# Nanobody mutations against a Stage 0 sporulation protein A homolog

Target, Stage 0 sporulation protein A homolog from Bacillota (possibly a single domain): MSLVDEQQILQGKHVLLAEDNDLNAEIAIMILEAMGLIVERVEDGIQCVAKMEQMPAKSYDLILMDVQMPHMDGYKATKTIRELSDEGKAHIPIVALTANAFEEDRKMAISKGMNDHIAKPIDVKKVEEVIISVLK

Starting nanobody, numbered sequentially rather than by an antibody scheme: QVQLVESGGGLVQAGGSLRLSCAASGSISDIDVIGWYRQAPGKQRELVAAIFSDGYGVYADSVKGRFTLSRDNAKNTVYLQMNSLKPEDTAVYYCNVDKDGSYWGQGTQVTVSS

This is the structural model for those sequences.
Amino acid sequence: MSLVDEQQILQGKHVLLAEDNDLNAEIAIMILEAMGLIVERVEDGIQCVAKMEQMPAKSYDLILMDVQMPHMDGYKATKTIRELSDEGKAHIPIVALTANAFEEDRKMAISKGMNDHIAKPIDVKKVEEVIISVLK
Amino acid sequence: QVQLVESGGGLVQAGGSLRLSCAASGSISDIDVIGWYRQAPGKQRELVAAIFSDGYGVYADSVKGRFTLSRDNAKNTVYLQMNSLKPEDTAVYYCNVDKDGSYWGQGTQVTVSS
């Protein structure tokens, strides 16, 4: 796997990170920015949906969505985003952040309208692999 | 509820080493991630390093290769080994857990003289 070719796919891409836990969010930002990504954080699903409604289409290249958040969980937020009338917003890649790496968790995320998942704790190589796959 | 106590800070010359400890009341084996932050005078508090329950550590670029985390679950303690210290590392260092609420220690001062 060529790191140079894959890092070019990631460089300058905009990630909307929905994560309610401050420490988890700061860890994710540290990892993602080291890959050349530009990250904006929101603290729950309500804020995530609001950002998608308010910003122009293609302001973000993907969403990293924690599944379990207070107020509005990641599955409900995904459903709301997929129902947006602006097709450029409604089809944004969404990757779930899940507690476990089981295939059942991936299948659940996909069944709820997400594109893939990344298990916590975040592994740099897995994060890179999944994000590259989703952005292609 | 978790109570956290940092120790091991002090005055050290540039190039020196210190080992910080974060002792927790109660078991840390059930805590997914423990973070170390620092706050220099006039600056915002910043994440320096974090260690996951499986021992995997992540580090800010400014400390990568110089700082190493470890955890001892039997002693409910996380250690931050700081080597090749620079004056820029001068700060109050805090450990943090964010589970059902955010828990912080009182901090330990690290001062690195040139």

All structures and binding effects described here were computed, not measured.

## Ile34Pro + Phe52Tyr + Tyr59Met

With Ile34Pro + Phe52Tyr + Tyr59Met in the binder, the predicted complex weakened greatly. Phe52 in CDR2 had rested against target Ile27 and Pro121, while Ile34 and Tyr59 only grazed target Leu23 and Met30, respectively. The candidate could not be placed reliably on the target, and no single mutation could be blamed.

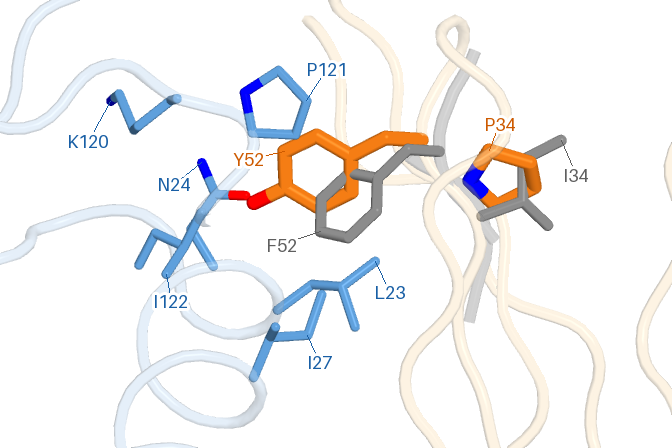
Phe52Tyr and Ile34Pro near target Leu23, Ile27 and Pro121, with old side chains gray, new ones orange and target residues blue. These views use one predicted model apiece and draw its polar contacts as dashes; the text follows the consensus of the predictions, so the two can differ.

## Gly35Tyr + Phe52Leu + Asp98Gln

When Gly35Tyr + Phe52Leu + Asp98Gln was introduced into the starting design, predicted binding declined sharply. Asp98 in CDR3 had made two hydrogen bonds, one from its backbone to target Asn21 and one to the backbone of target Asp22. The candidate altered this polar anchor, the aromatic contact at 52 and a glycine beside target Leu23, and had no dependable binding geometry.

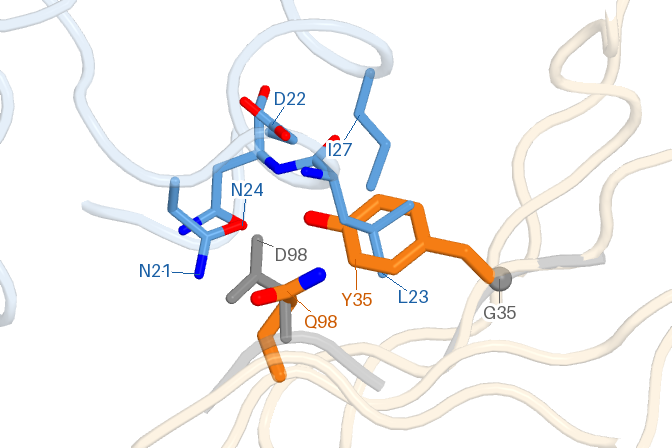
Asp98Gln and Gly35Tyr near target Asn21, Asp22 and Leu23.

## Gly35Tyr

The modelled interface after Gly35Tyr alone was far less stable, with no well-defined position for the binder. Gly35 in CDR1 had lain just within reach of target Leu23, so a large ring probably crowded the space that this leucine occupied.

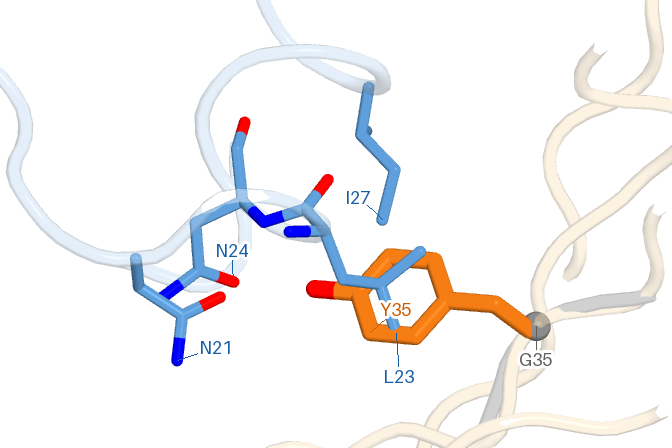
Gly35Tyr near target Leu23 and Ile27.

## Phe52Trp + Tyr59Asp + Asn96Asp

After Phe52Trp + Tyr59Asp + Asn96Asp, predicted affinity was much lower and the binding mode was uncertain. The candidate enlarged the ring against target Ile27 and Pro121 and added negative charges at positions bordering target Met30 and Leu23. Either bulk or charge could have been unsuitable on this nonpolar surface.

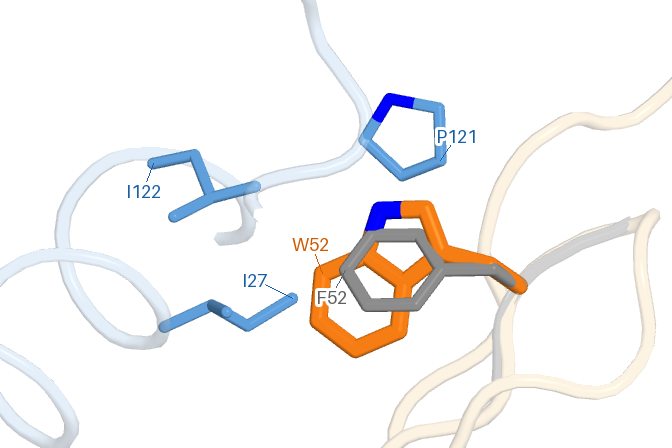
Phe52Trp near target Ile27, Pro121 and Ile122.

## Ile34Ser

The Ile34Ser candidate was predicted to bind far more loosely and lacked a credible docked structure. The marginal contact of Ile34 with target Leu23 did not explain so large a loss. This position usually faces the nanobody core, so a small polar residue may have undermined the support for CDR1.

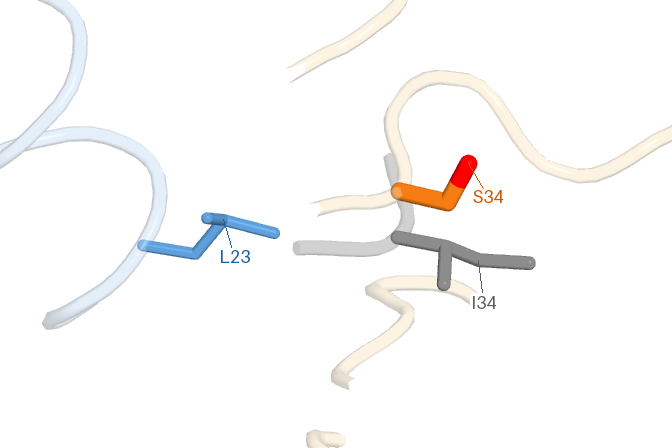
Ile34Ser near target Leu23.

## Gly35Leu + Tyr56Phe + Tyr59Phe

In terms of predicted binding, Gly35Leu + Tyr56Phe + Tyr59Phe made the binder far inferior to the starting design, and its placement was unresolved. Both tyrosines had been peripheral, Tyr56 brushing target Ile122 and Val124, and each lost only a hydroxyl. Added bulk at 35 was the likelier cause, given the Gly35Tyr result.

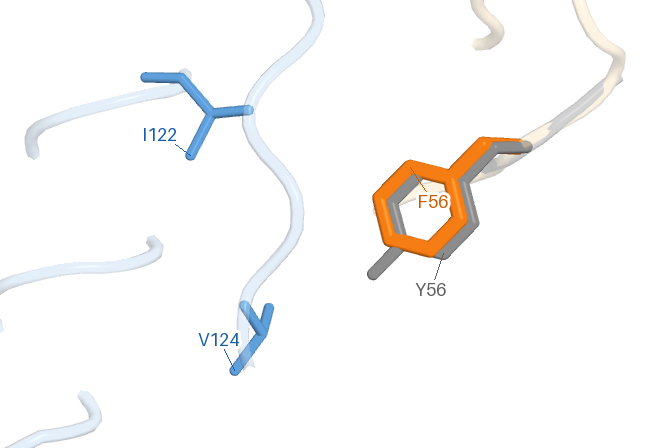
Tyr56Phe near target Ile122 and Val124.

## Ile34Val

With Ile34Val, the predicted complex stayed about as stable as before. Valine kept the faint contact with target Leu23 and, unlike serine or proline, presumably preserved the branched hydrophobic support at this position. The starting design remained the best design so far.

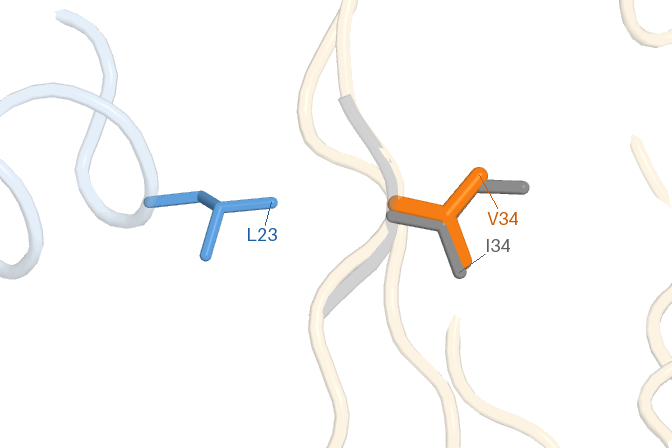
Ile34Val near target Leu23.

## Val33Thr + Gly57Ala + Asp100Gly

When Val33Thr + Gly57Ala + Asp100Gly was introduced, predicted binding improved. Val33 in CDR1 had contacted target Leu23 and Ile27, whereas the similarly shaped but more polar threonine kept only Leu23. Positions 57 and 100 had no persistent target contact before or after. Elsewhere, binder Asp98 gained packing against target Asp22, and binder Tyr37 lost its hydrogen bond to target Glu26.

These shifts did not clearly explain the gain, although removing Asp100 may have eased repulsion from an acidic target. All three mutations were carried forward in the new best design so far.

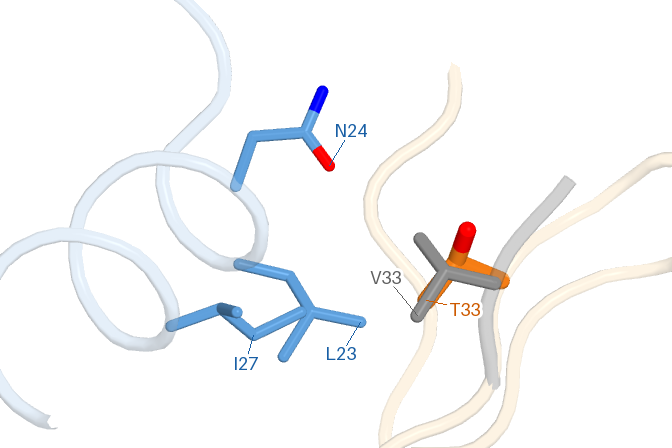
Val33Thr near target Leu23, Asn24 and Ile27.

## Ala50Leu + Phe52Trp + Tyr59Phe

The modelled interface after Ala50Leu + Phe52Trp + Tyr59Phe was far less stable than that of the best design so far. Ala50 and Phe52 had both pressed against target Ile27, and enlarging them together may have overfilled the space around it. No trustworthy complex emerged to test this.

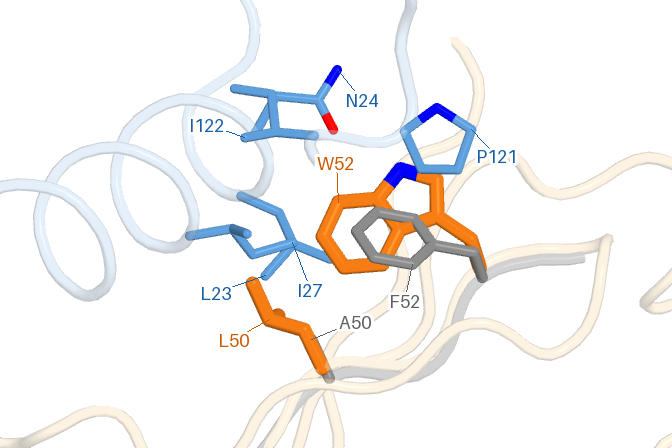
Phe52Trp and Ala50Leu near target Ile27 and Pro121.

## Ile34Val + Val58Ile + Asp98His

After Ile34Val + Val58Ile + Asp98His, predicted affinity was much lower, with no settled binding orientation. Ile34Val had been tolerated alone, which pointed toward the other mutations. Isoleucine added bulk where Val58 met target Met30, and histidine replaced the carboxylate beside target Asn21 and Asp22.

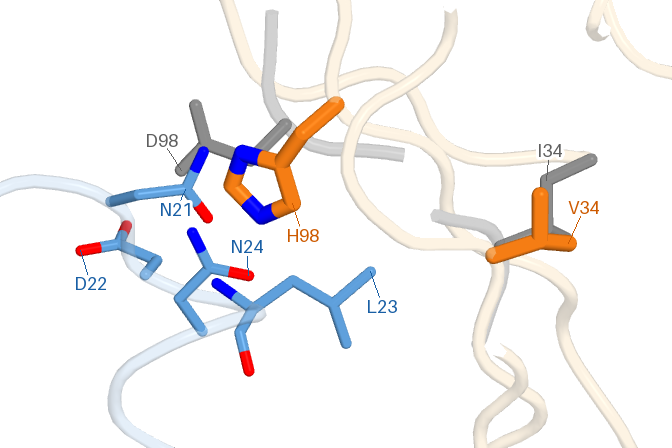
Asp98His and Ile34Val near target Asn21, Asp22 and Leu23.

## Ala50Val

Ala50Val alone gave a binder predicted to hold the target far more loosely, in no reliable arrangement. The methyl group of Ala50 had already reached target Ile27, so a branched side chain probably held the surfaces apart. The candidate containing leucine at this position fitted the same explanation.

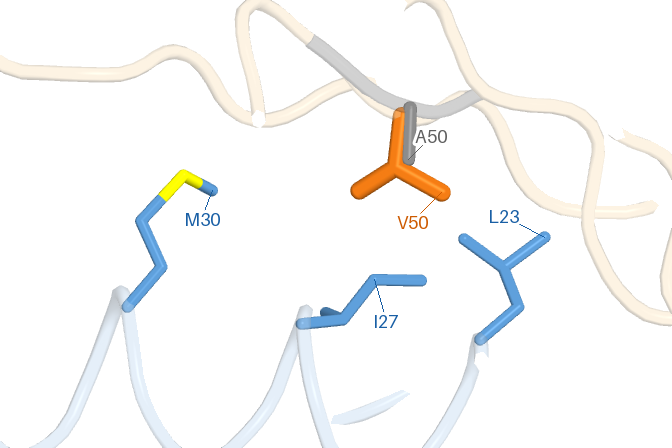
Ala50Val near target Leu23, Ile27 and Met30.

## Val58Ala

For predicted binding, Val58Ala left the binder far inferior to the best design so far, and the docking became ambiguous. Val58 in CDR2 had lain against Met30 on the target helix. Alanine was probably too short to maintain that hydrophobic contact.

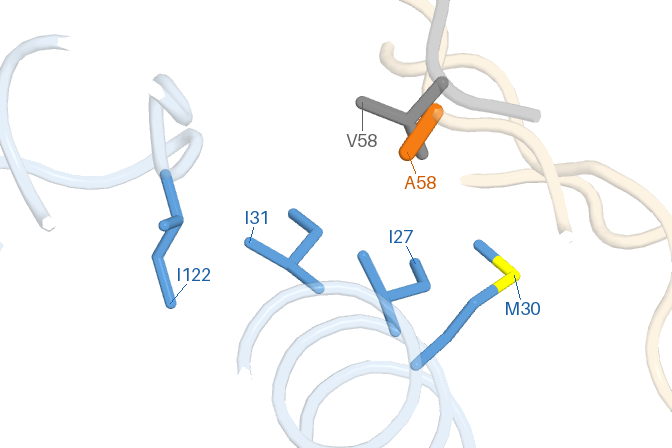
Val58Ala near target Ile27, Met30 and Ile31.

## Asp98Ser

Owing to Asp98Ser, the predicted complex weakened greatly and lost its defined geometry. Serine removed a negative charge close to target Asp22, which might have been expected to help. The result suggested that the aspartate's hydrogen bond to the Asp22 backbone and its fit against target Asn21 outweighed that repulsion.

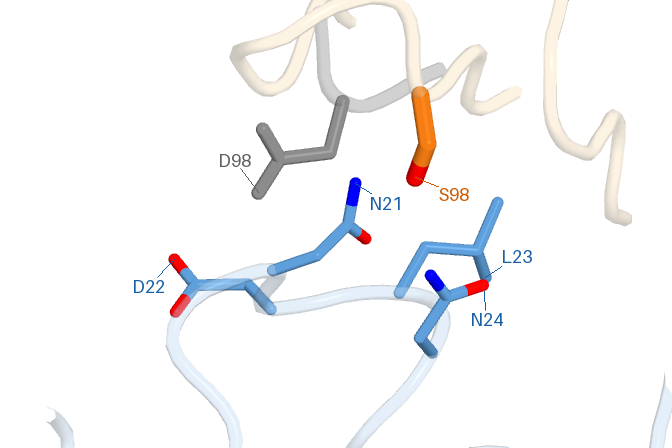
Asp98Ser near target Asn21 and Asp22.

## Tyr56Leu

When Tyr56Leu was introduced, predicted binding held roughly steady. In the best design so far, Tyr56 in CDR2 leaned on target Asp123, while leucine made no lasting target contact. The ring therefore seemed to contribute little, and the mutation was not kept.

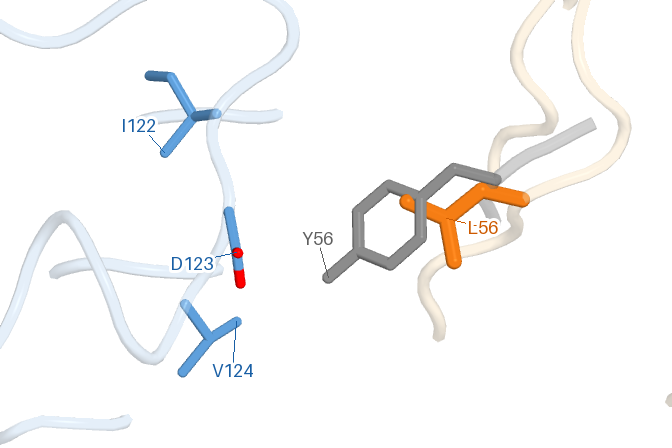
Tyr56Leu near target Ile122, Asp123 and Val124.

## Tyr56Arg

The modelled interface after Tyr56Arg was more stable. Arginine exchanged the contact with target Asp123 for a hydrogen bond to the backbone of target Pro121, while binder Asp98 lost its packing against target Asp22. A long hydrogen-bond donor plausibly suited the exposed carbonyl in the Pro121 loop. Its positive charge may also have helped, although no salt bridge was seen. This candidate became the best design so far.

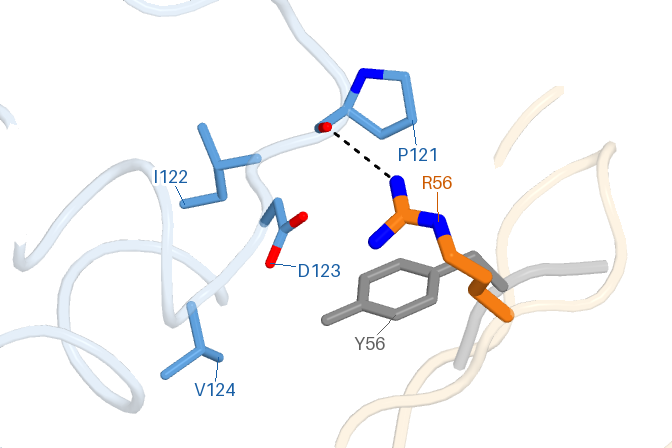
Tyr56Arg near target Pro121, Ile122 and Asp123.

## Asp30Ser + Phe52Ser + Asp98Asn

After Asp30Ser + Phe52Ser + Asp98Asn, predicted affinity was much lower, and the binder could not be positioned with confidence. Asp30 had made no consistent target contact. Removing the ring against target Ile27 and Pro121, or neutralizing the anchor beside target Asn21 and Asp22, was the more plausible cause.

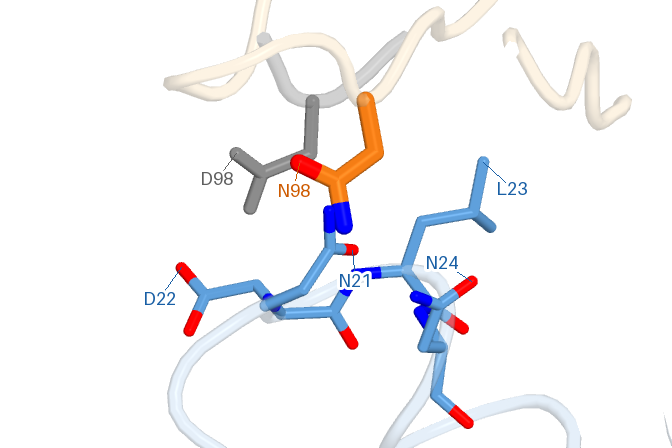
Asp98Asn near target Asn21 and Asp22.

## Thr33Val + Ile34Val + Arg56Asn

The Thr33Val + Ile34Val + Arg56Asn candidate was predicted to bind far more loosely than the best design so far. Val33 regained target Ile27, binder Tyr37 recovered its hydrogen bond to target Glu26, and binder Val58 picked up target Ile31. However, Val34 drew away from target Leu23, the shorter Asn56 lost the bond to target Pro121, and binder Asp98 lost both hydrogen bonds. Added contact with the helix apparently could not replace the polar anchors on the loops and helix tip.

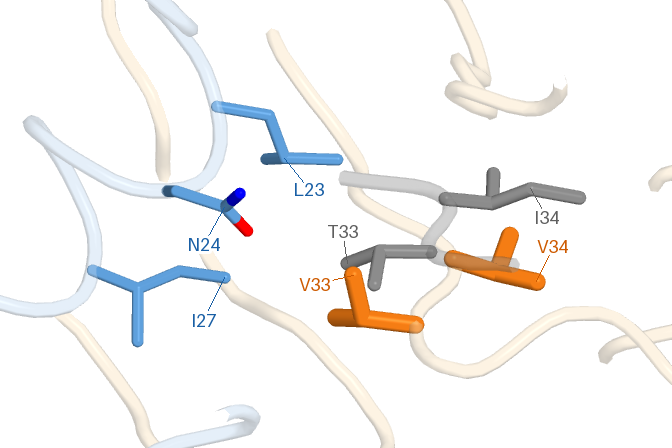
Thr33Val and Ile34Val near target Leu23 and Ile27.

## Ala50Val + Arg56Asn + Ser102Ala

In terms of predicted binding, Ala50Val + Arg56Asn + Ser102Ala made the binder far inferior to the best design so far, without a convincing bound structure. Ala50Val, beside target Ile27, had been damaging alone and may have sufficed here. The candidate also gave up the arginine that reached target Pro121 and a serine that only skimmed target Asp22.

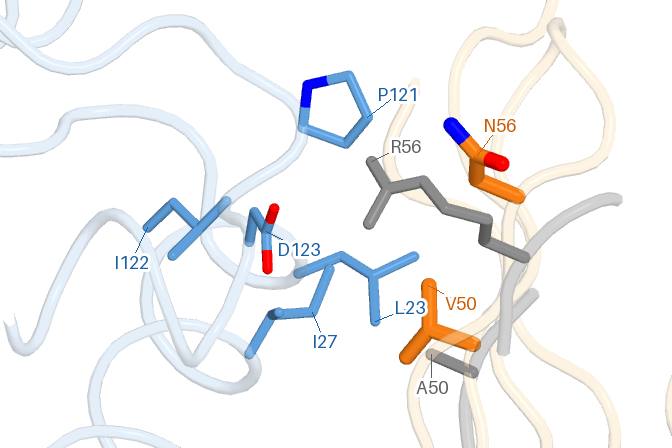
Arg56Asn and Ala50Val near target Ile27 and Pro121.

## Final design and target preferences

The best design overall carried Val33Thr + Tyr56Arg + Gly57Ala + Asp100Gly. It was predicted to bind far better than the starting design, with moderate confidence in the modelled interface.

Final sequence: QVQLVESGGGLVQAGGSLRLSCAASGSISDIDTIGWYRQAPGKQRELVAAIFSDGRAVYADSVKGRFTLSRDNAKNTVYLQMNSLKPEDTAVYYCNVDKGGSYWGQGTQVTVSS

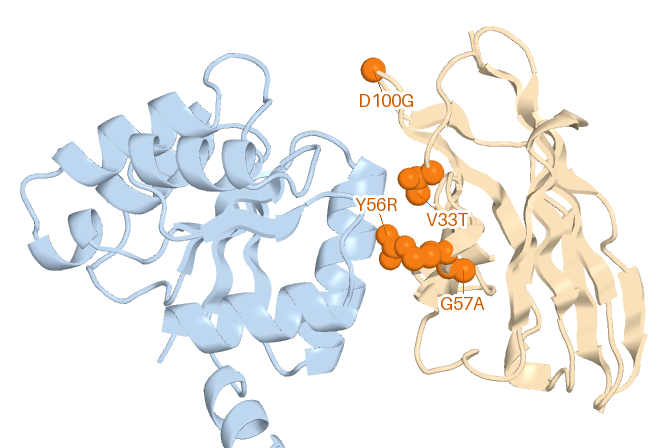
The whole final complex, with the target pale blue, the binder pale orange and side chains that differ from the start as orange spheres.

The predictions favored a closely fitted, largely nonpolar surface against the target helix. Binder Thr33 and Tyr37 covered target Leu23, and framework Leu47 spanned target Glu26, Ile27 and Met30. Target Ile27 was best met by a small residue at binder position 50 and by Phe52, which also reached target Pro121, although Phe52 was never mutated alone. Target Met30 called for a valine-sized hydrophobic residue at binder position 58. Behind these contacts, the binder did best with glycine at 35 and isoleucine or valine at 34.

On either side, the predictions favored hydrogen bonds to the target backbone: binder Asp98 to Asp22, supported by its bond to Asn21, and binder Arg56 to Pro121. They disfavored added bulk at 35 or 50, a small polar residue at 34, a shorter side chain at 58, and replacing Asp98 merely to relieve its like-charge pairing with the target.